# Fitting a nanobody to a primase C-terminal domain

A protein surface that mixes oily side chains, charged groups and exposed backbone poses a chemical problem: a binder must cover the nonpolar parts without stranding polar groups away from water. The site here offers such a mixture across helices and loops. It belongs to a DNA primase/nucleoside triphosphatase C-terminal domain-containing protein from Micrococcaceae, and the sequence may represent just one domain.

Target sequence: MTMSDYSRFISDCIAADAGEDHGLTDDELYGVYISWCALRRQIPEPCKAFWAAMAKLGFDERRRINRRYVRPGLRMTGPAAVDYILASRASLA

Starting nanobody (VHH): QVQLQESGGGLVQAGGSLRLSCAASGRTDSIYAIGWFRQAPGKEREFVATVDWDDGDTVYADFVKGRFTLSRDNAKNMVYLQMNSLKPEDTAVYYCGALLEVDDGLLSADNAYWGQGTQVTVSS

Predicted complex (target, then binder):
């Protein structure tokens, strides 16, 4: 997967306009990336490679907000976010 | 609050077709997306298809390609899943799920709403 592909993931799935008291955890950011790959029929990169790419794109800062470590100012959008949020909840009873 | 009501499930032989319906009511003006998900016994719920409520753009899971078609009727707040060429592995409870967008543009599981599910059984 190229840096162009990672930039497309960010463009498709991430908005950097959340307030300074909001952000995405590592699990949320990698989770939506997994969903994005699945929707495109791509095998996701291992998390190590993913985080190296995120660092190159400027998303390596972590901040503690509300007892959680998050990448600040980020929110998820798009169909991959819908898949991540709705499919990642506990199974329906 | 949004209420979702699925219908159209049933028993069908392999190769057959079913059309599922999802009726949305309540605060439908805040819907970000509606989608179909399915859960077979002992398995995790999996994504089937979703539609963006603003522009109508649809996305399908890879296993669906060519067999299922998602459509909507904006005037009636209805979403449909036309399922063709059904296989026994499509047997599951199918759920309609809606995700609402809150005022600050945030998407959260706290704003997810589900129907009761409709059983689809495909016999071999």
């Amino acid at each position: 997967m190229t840096m162009s592909d990672y930039s497309r993931f960010i463009s498709d799935c991430i908005a950097a306009d959340a307030g300074e008291d909001h952000g995405l955890t590592d699990d949320e950011l990698y989770g939506v990336y997994i969903s994005w790959c699945a929707l495109r029929r791509q095998i996701p990169e291992p998390c190590k490679a993913f985080w190296a790419a995120m660092a190159k794109l400027g998303f390596d800062e972590r901040r503690r907000i509300n007892r959680r470590y998050v990448r600040p100012g980020l929110r998820m959008t798009g169909p991959a976010a819908v898949d991540y949020i709705l499919a990642s909840r506990a199974s329906l009873a | 609050q949004v209420q979702l009501q699925e219908s159209g499930g049933g028993l069908v032989q392999a190769g057959g077709s079913l059309r599922l319906s999802c009726a949305a009511s309540g605060r439908t003006d805040s819907i970000y997306a509606i989608g179909w998900f399915r859960q077979a016994p002992g398995k995790e719920r999996e994504f089937v298809a979703t539609v963006d409520w603003d522009d109508g753009d649809t996305v399908y899971a890879d296993f669906v390609k060519g067999r299922f078609t998602l459509s909507r009727d904006n005037a009636k707040n209805m979403v449909y899943l036309q399922m063709n060429s059904l296989k026994p592995e499509d047997t599951a409870v199918y759920y309609c799920g809606a995700l609402l967008e809150v005022d600050d543009g945030l998407l959260s599981a706290d704003n997810a709403y589900w129907g009761q599910g409709t059983q689809v059984t495909v016999s071999s």

All structures and effects described here come from computation, and none is measured in an experiment. Numbering runs sequentially along each chain and follows no antibody scheme.

At the outset, the binder's CDR loops reach the target's V82 through Y32, A33 and L99, its P79 through V59, and its H22, R75 and M76 through L106 and L107. Framework residues F37, F47 and W114 cover helical surface, while D62 pairs with the target's R41. Each step mutates the template, meaning the best design so far, and is compared with it.

## L to R at position 99, A to S at position 112

What follows when CDR3 becomes more polar at these positions?

The pair is predicted to be strongly deleterious, and the template stays. The binder's L99 rests against the target's V82 and I85, while A112 only grazes L86. The variant has no reliable modelled placement. Burying arginine against nonpolar side chains is a plausible cost, although serine may contribute.

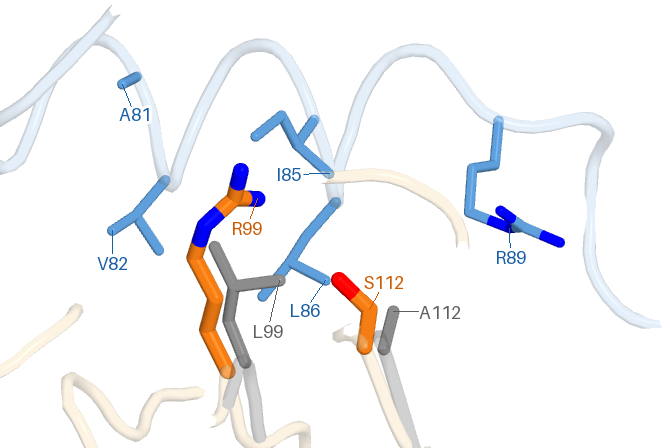
L to R at position 99 and A to S at position 112, overlaid on the template's pose near target V82, I85 and L86, with old side chains gray, new ones orange and target residues blue. Here and below, any dashes link polar atoms that lie close in one sampled model; some don't hold up in repeat predictions, and the text doesn't count them.

## A to V at position 109, D to E at position 110, A to G at position 112

How does this reshaping of late CDR3 fare?

Predicted binding is improved, and all three mutations enter the template. The binder's A109 touches the target's R89, whereas V109 covers S88 too. E110 brushes R89, where D110 has no lasting contact. G112 trades alanine's faint touch on L86 for a backbone hydrogen bond to R89, and binder W114 gains a hydrogen bond to the L86 backbone.

Binder A33, F37 and G105 lose contacts with target V82, A87 and R75, respectively. A closer fit around R89 may outweigh those losses, but no single mutation can be credited.

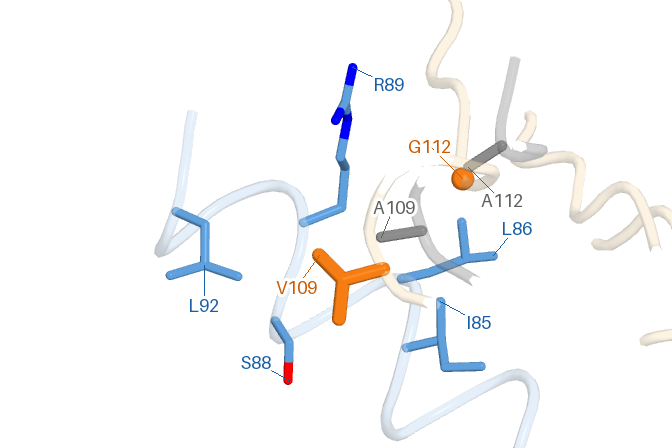
A to V at position 109 and A to G at position 112, beside target L86, S88 and R89.

## D to G at position 104, L to F at position 107

What is the effect of removing one CDR3 side chain and enlarging another?

The change is predicted to be severely damaging, so it is dropped. In the template, binder D104 lightly touches target R75 and L107 nestles against M76. The variant cannot be placed with confidence. The ring may be too bulky beside M76, or glycine may loosen the loop.

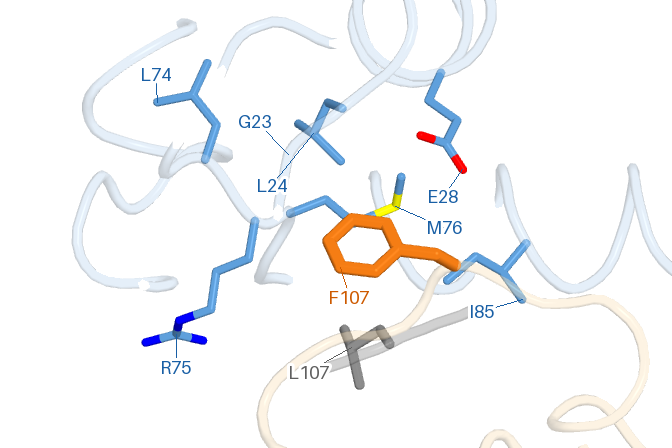
L to F at position 107, overlaid on the template's pose near target L24, R75, M76 and I85.

## G to P at position 97, L to Q at position 107, S to R at position 108

How does CDR3 respond to a proline, an amide and a positive charge?

Predicted binding is sharply reduced, and the template stands. The binder's G97 and S108 only skim the target's L86 and I85, while L107 lies against M76. No dependable pose emerges for the variant. Glutamine and arginine may suit these nonpolar neighbours poorly, and proline could distort the base of the loop.

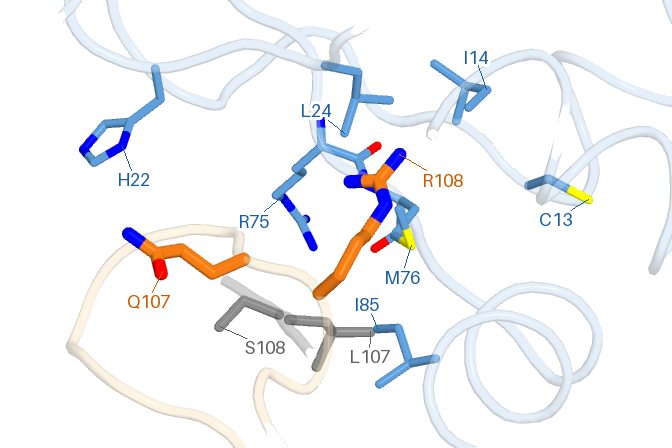
L to Q at position 107 and S to R at position 108, overlaid on the template's pose near target H22, M76 and I85.

## A to Y at position 98, E to D at position 110

What comes of adding a ring and shortening an acid in CDR3?

The combination is predicted to be highly deleterious and is set aside. Binder A98 and E110 make only glancing contacts, with target L86 and R89 respectively, and the variant's placement is uncertain. The starting design accommodates D110, which makes tyrosine's bulk the likelier cause, although that is an inference.

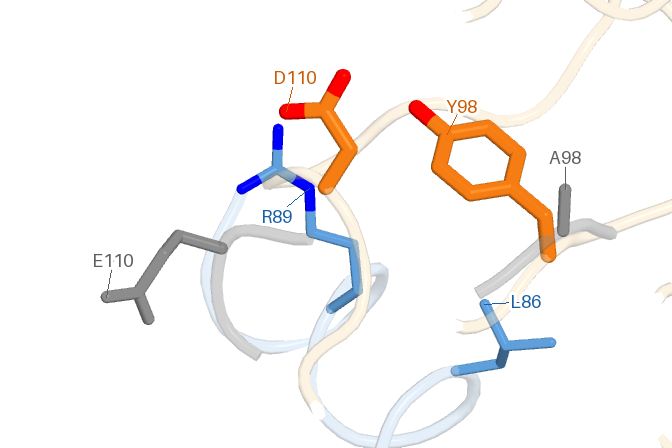
A to Y at position 98 and E to D at position 110, overlaid on the template's pose near target L86 and R89.

## V to T at position 59, V to Y at position 109

How do hydroxyl-bearing residues perform in place of these valines?

Predicted binding is greatly reduced, leaving the template as it is. The binder's V59 in CDR2 normally meets the target's P79, and V109 meets S88 and R89. The variant docks differently: T59 touches M3, while Y109 lies against G58 and hydrogen-bonds with K56 and D60. Tyrosine may be too large for the original site, and the new contacts apparently do not compensate.

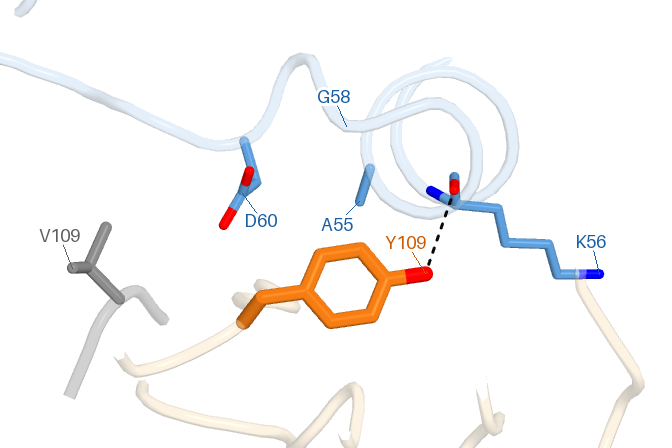
V to Y at position 109 near target K56, G58 and D60, with the template overlaid on the variant's pose.

## L to I at position 99, V to D at position 102

What does CDR3 make of a leucine isomer and an added acid?

This step is predicted to be beneficial, and both mutations are carried forward. Binder I99 keeps leucine's contacts with target V82 and I85 and adds L86, while V109 now reaches Y84. Position 102 has no persistent target contact before or after. Isoleucine's branching may fit the helix better, though an indirect effect of aspartate remains possible.

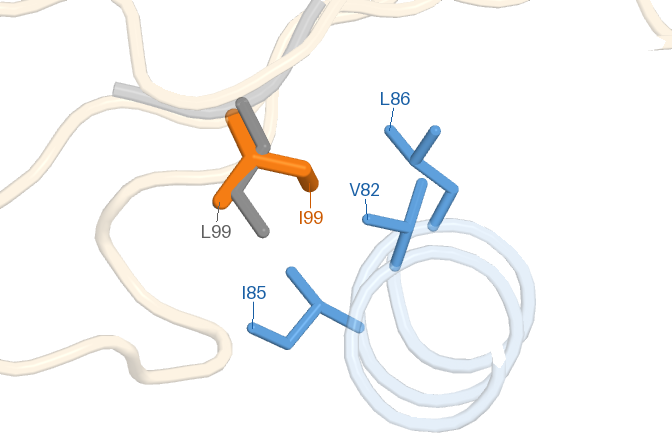
L to I at position 99, beside target V82, I85 and L86.

## G to A at position 97, L to R at position 107, G to S at position 112

What happens when CDR3 exchanges two glycines and a leucine?

The set is predicted to be very damaging and is discarded. The binder adopts another pose, in which R107 forms a salt bridge with target D83 in place of leucine's contact with M76. A97 loses glycine's slight touch on L86, and S112 lacks the backbone hydrogen bond to R89. The new ion pair seems a poor exchange for the original fit.

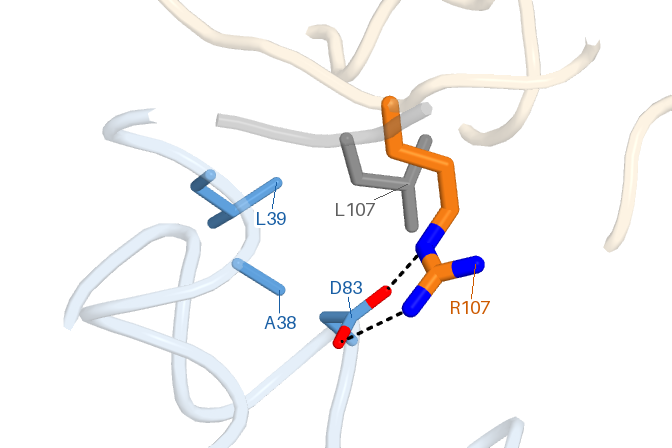
L to R at position 107 near target L39 and D83, with the template overlaid on the variant's pose.

## I to F at position 99, L to E at position 106, S to P at position 108

How do a ring, an acid and a backbone restraint act together in CDR3?

They are predicted to be markedly deleterious, so none is kept. In the template, binder I99 covers target V82, I85 and L86, L106 leans on H22 and R75, and S108 grazes I85. The variant finds no convincing pose. Phenylalanine may crowd the helix, glutamate gives up nonpolar surface, and proline may bend the loop unfavourably.

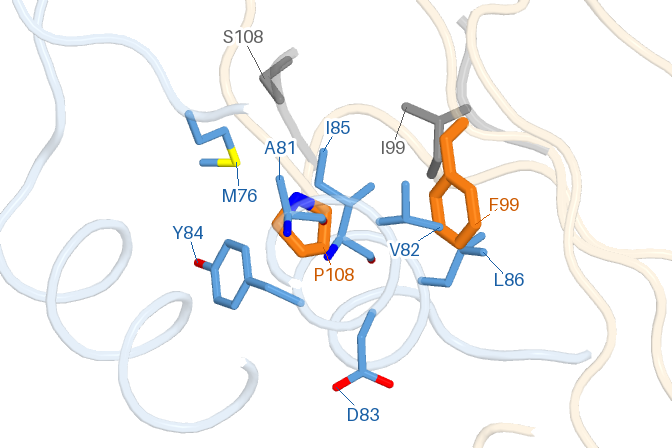
I to F at position 99 and S to P at position 108, overlaid on the template's pose near target V82, I85 and L86.

## Y to L at position 32, G to Q at position 112

What results from an aliphatic residue in CDR1 and an amide in CDR3?

Predicted binding is much reduced, and the template is retained. Binder Y32 rests on target V82 and hydrogen-bonds to the G78 backbone, while G112 bonds to R89 through its own backbone. The variant's position is unresolved. Leucine cannot supply tyrosine's side-chain hydrogen bond, and glutamine may obstruct the approach to R89.

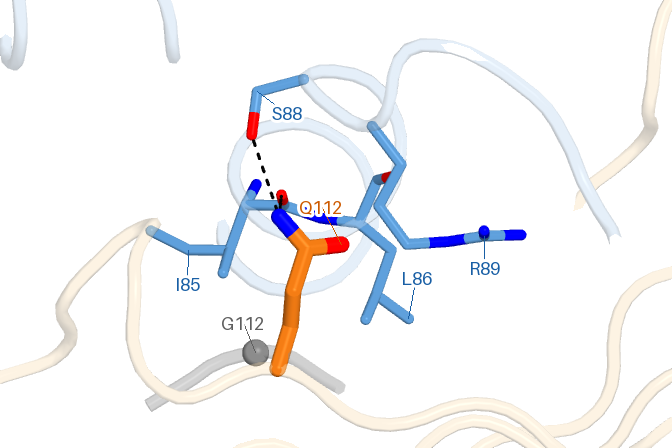
G to Q at position 112, near target I85, L86 and R89.

## Y to H at position 32, E to W at position 110

How do nitrogen-containing rings fare in CDR1 and CDR3?

This pair is predicted to be heavily damaging and is not adopted. Binder H32 keeps neither of tyrosine's contacts with target G78 and V82, perhaps because it is shorter. W110, like glutamate, merely brushes R89. Binder L107 gains contact with I85, but V109 no longer rests against R89.

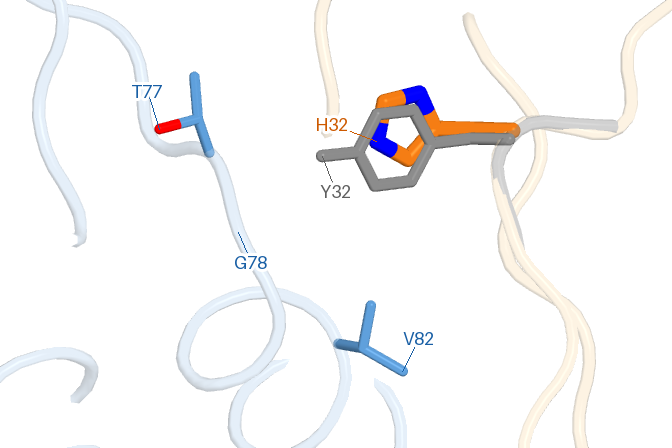
Y to H at position 32, near target T77, G78 and V82.

## V to M at position 59, S to F at position 108, V to Y at position 109

What is the effect of larger side chains in CDR2 and CDR3?

Predicted binding is steeply reduced, so the template holds. Binder V59 touches target P79, S108 skims I85, and V109 sits against Y84, S88 and R89, with a backbone hydrogen bond to R89. The variant yields no trustworthy pose. Neighbouring rings may crowd the helix, and Y109 again accompanies a poor result, though never in isolation.

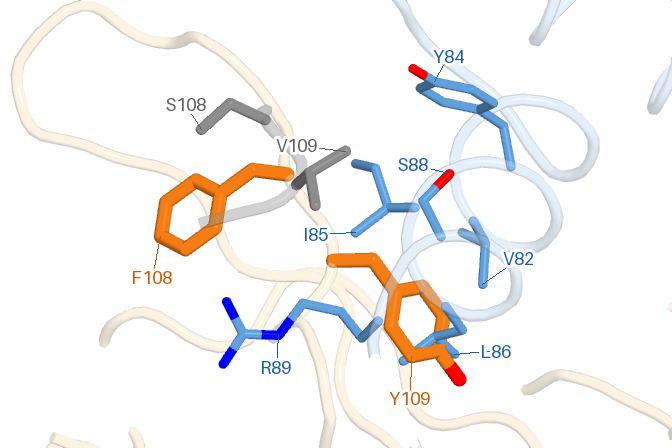
S to F at position 108 and V to Y at position 109, overlaid on the template's pose near target Y84, I85, S88 and R89.

## T to R at position 50, L to V at position 107

What follows from a longer residue in CDR2 and a shorter one in CDR3?

The mutations are predicted to be strongly deleterious and are left behind. Binder T50 just reaches target V82, and L107 contacts M76, but the variant has no well-defined placement. Arginine may bring too much bulk and charge near V82, while valine may fall short of M76.

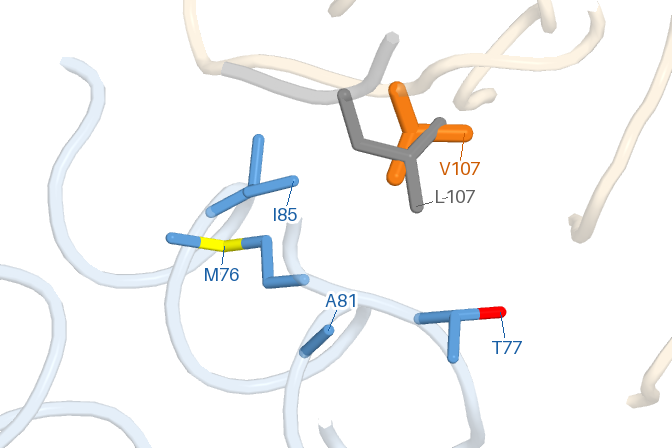
L to V at position 107, near target M76, A81 and I85.

## V to S at position 59, D to E at position 104, Y to F at position 113

How does the binder respond to these modest changes in CDR2 and CDR3?

Together they are predicted to be neutral, and the template is unchanged. Binder S59 still contacts target P79. E104 preserves the hydrogen bond that D104 now makes to H22, though not its packing, and F113 grazes L86 as tyrosine does. Binder D62 loses its packing against R41. The largely preserved contacts probably explain the tolerance.

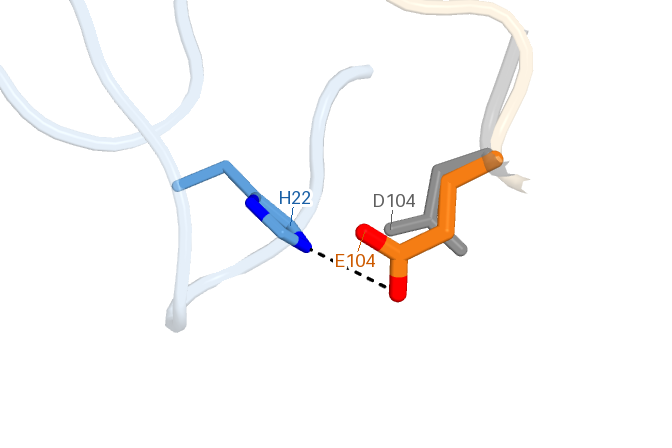
D to E at position 104, beside target H22.

## V to Y at position 59, G to D at position 112

What comes of a ring in CDR2 and an acid in CDR3?

This step is predicted to be seriously damaging, and neither mutation is kept. Binder Y59 retains target P79 and adds packing and a hydrogen bond at L39. D112 replaces glycine's backbone hydrogen bond to R89 with a salt bridge, and L107 and V109 gain I85. However, binder F37, D62 and V109 lose packing against target D83, R41 and Y84, respectively. The contacts alone do not explain so large a decline.

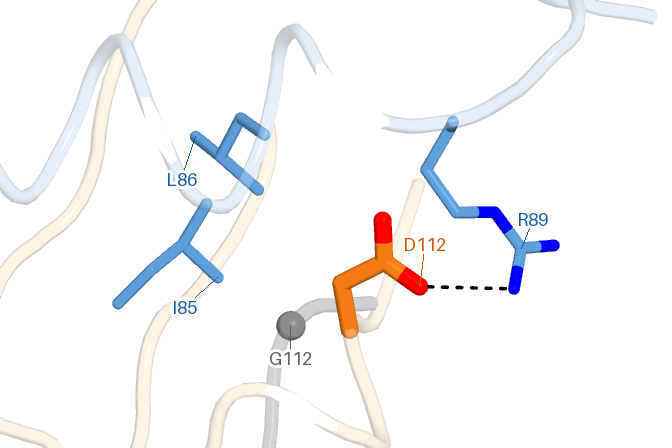
G to D at position 112, near target I85, L86 and R89.

## I to M at position 34, I to V at position 99

How do these nonpolar exchanges in CDR1 and CDR3 perform?

They are predicted to be highly advantageous, and both join the template. Binder V99 covers target V82, I85 and L86 just as isoleucine does, and position 34 has no stable target contact in either form. Binder A33 regains V82, while F37 loses D83. Valine might let the helix settle closer, or methionine might adjust CDR1 from within, but these small contact changes do not account for the size of the gain.

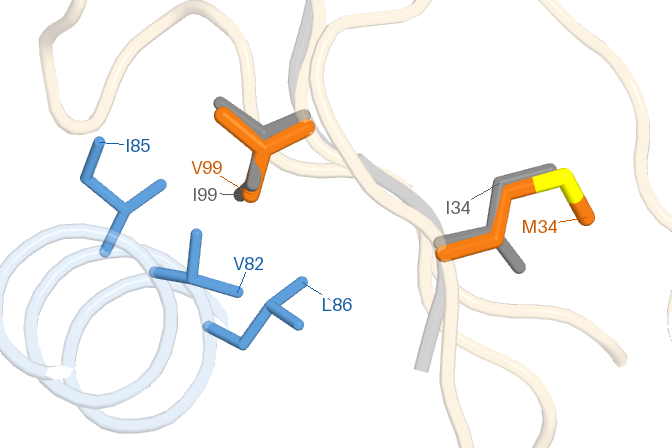
I to M at position 34 and I to V at position 99, with target V82, I85 and L86.

## The resulting design and what the target favors

The last template is the best overall, with a confidently modelled interface and predicted binding far better than at the start. It carries M34, V99, D102, V109, E110 and G112.

Final sequence: QVQLQESGGGLVQAGGSLRLSCAASGRTDSIYAMGWFRQAPGKEREFVATVDWDDGDTVYADFVKGRFTLSRDNAKNMVYLQMNSLKPEDTAVYYCGAVLEDDDGLLSVENGYWGQGTQVTVSS

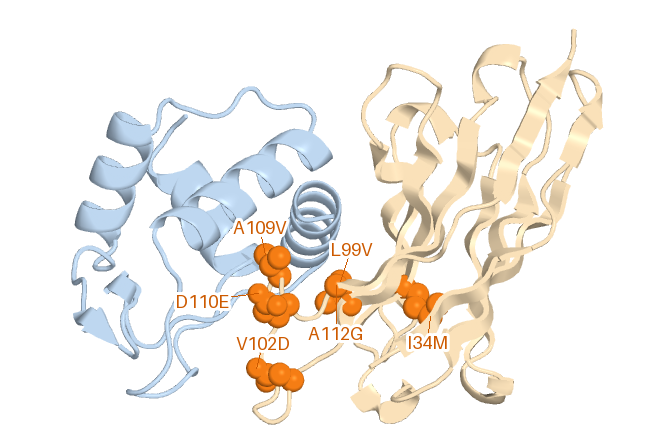
The whole final complex, with the target pale blue, the binder pale orange and side chains that differ from the start as orange spheres.

The predictions favor compact, nonpolar coverage of the target's V82, I85 and L86, best achieved here with valine at binder position 99 alongside M34. Binder F37 and W114 also cover L86, and W114 bonds to its backbone. Further along, they favor valine at binder position 109 against Y84, S88 and R89, and glycine at 112, whose backbone bonds to R89.

At the target's loops, the favored binder residues are Y32, which hydrogen-bonds to T77 and G78 while covering V82, L106 against H22 and R75, and L107 against M76. Binder F47 on L39 and D83, a small side chain at 59 on P79, and acidic D62 opposite R41 complete the interface.

Because mutations always come in groups, the cautions are inferences. The predictions argue against replacing binder Y32, L107 or G112, putting charge at 99, or crowding 98, 99, 108 and 109 with rings. They favor preserving the close overall fit over adding a salt bridge at its expense.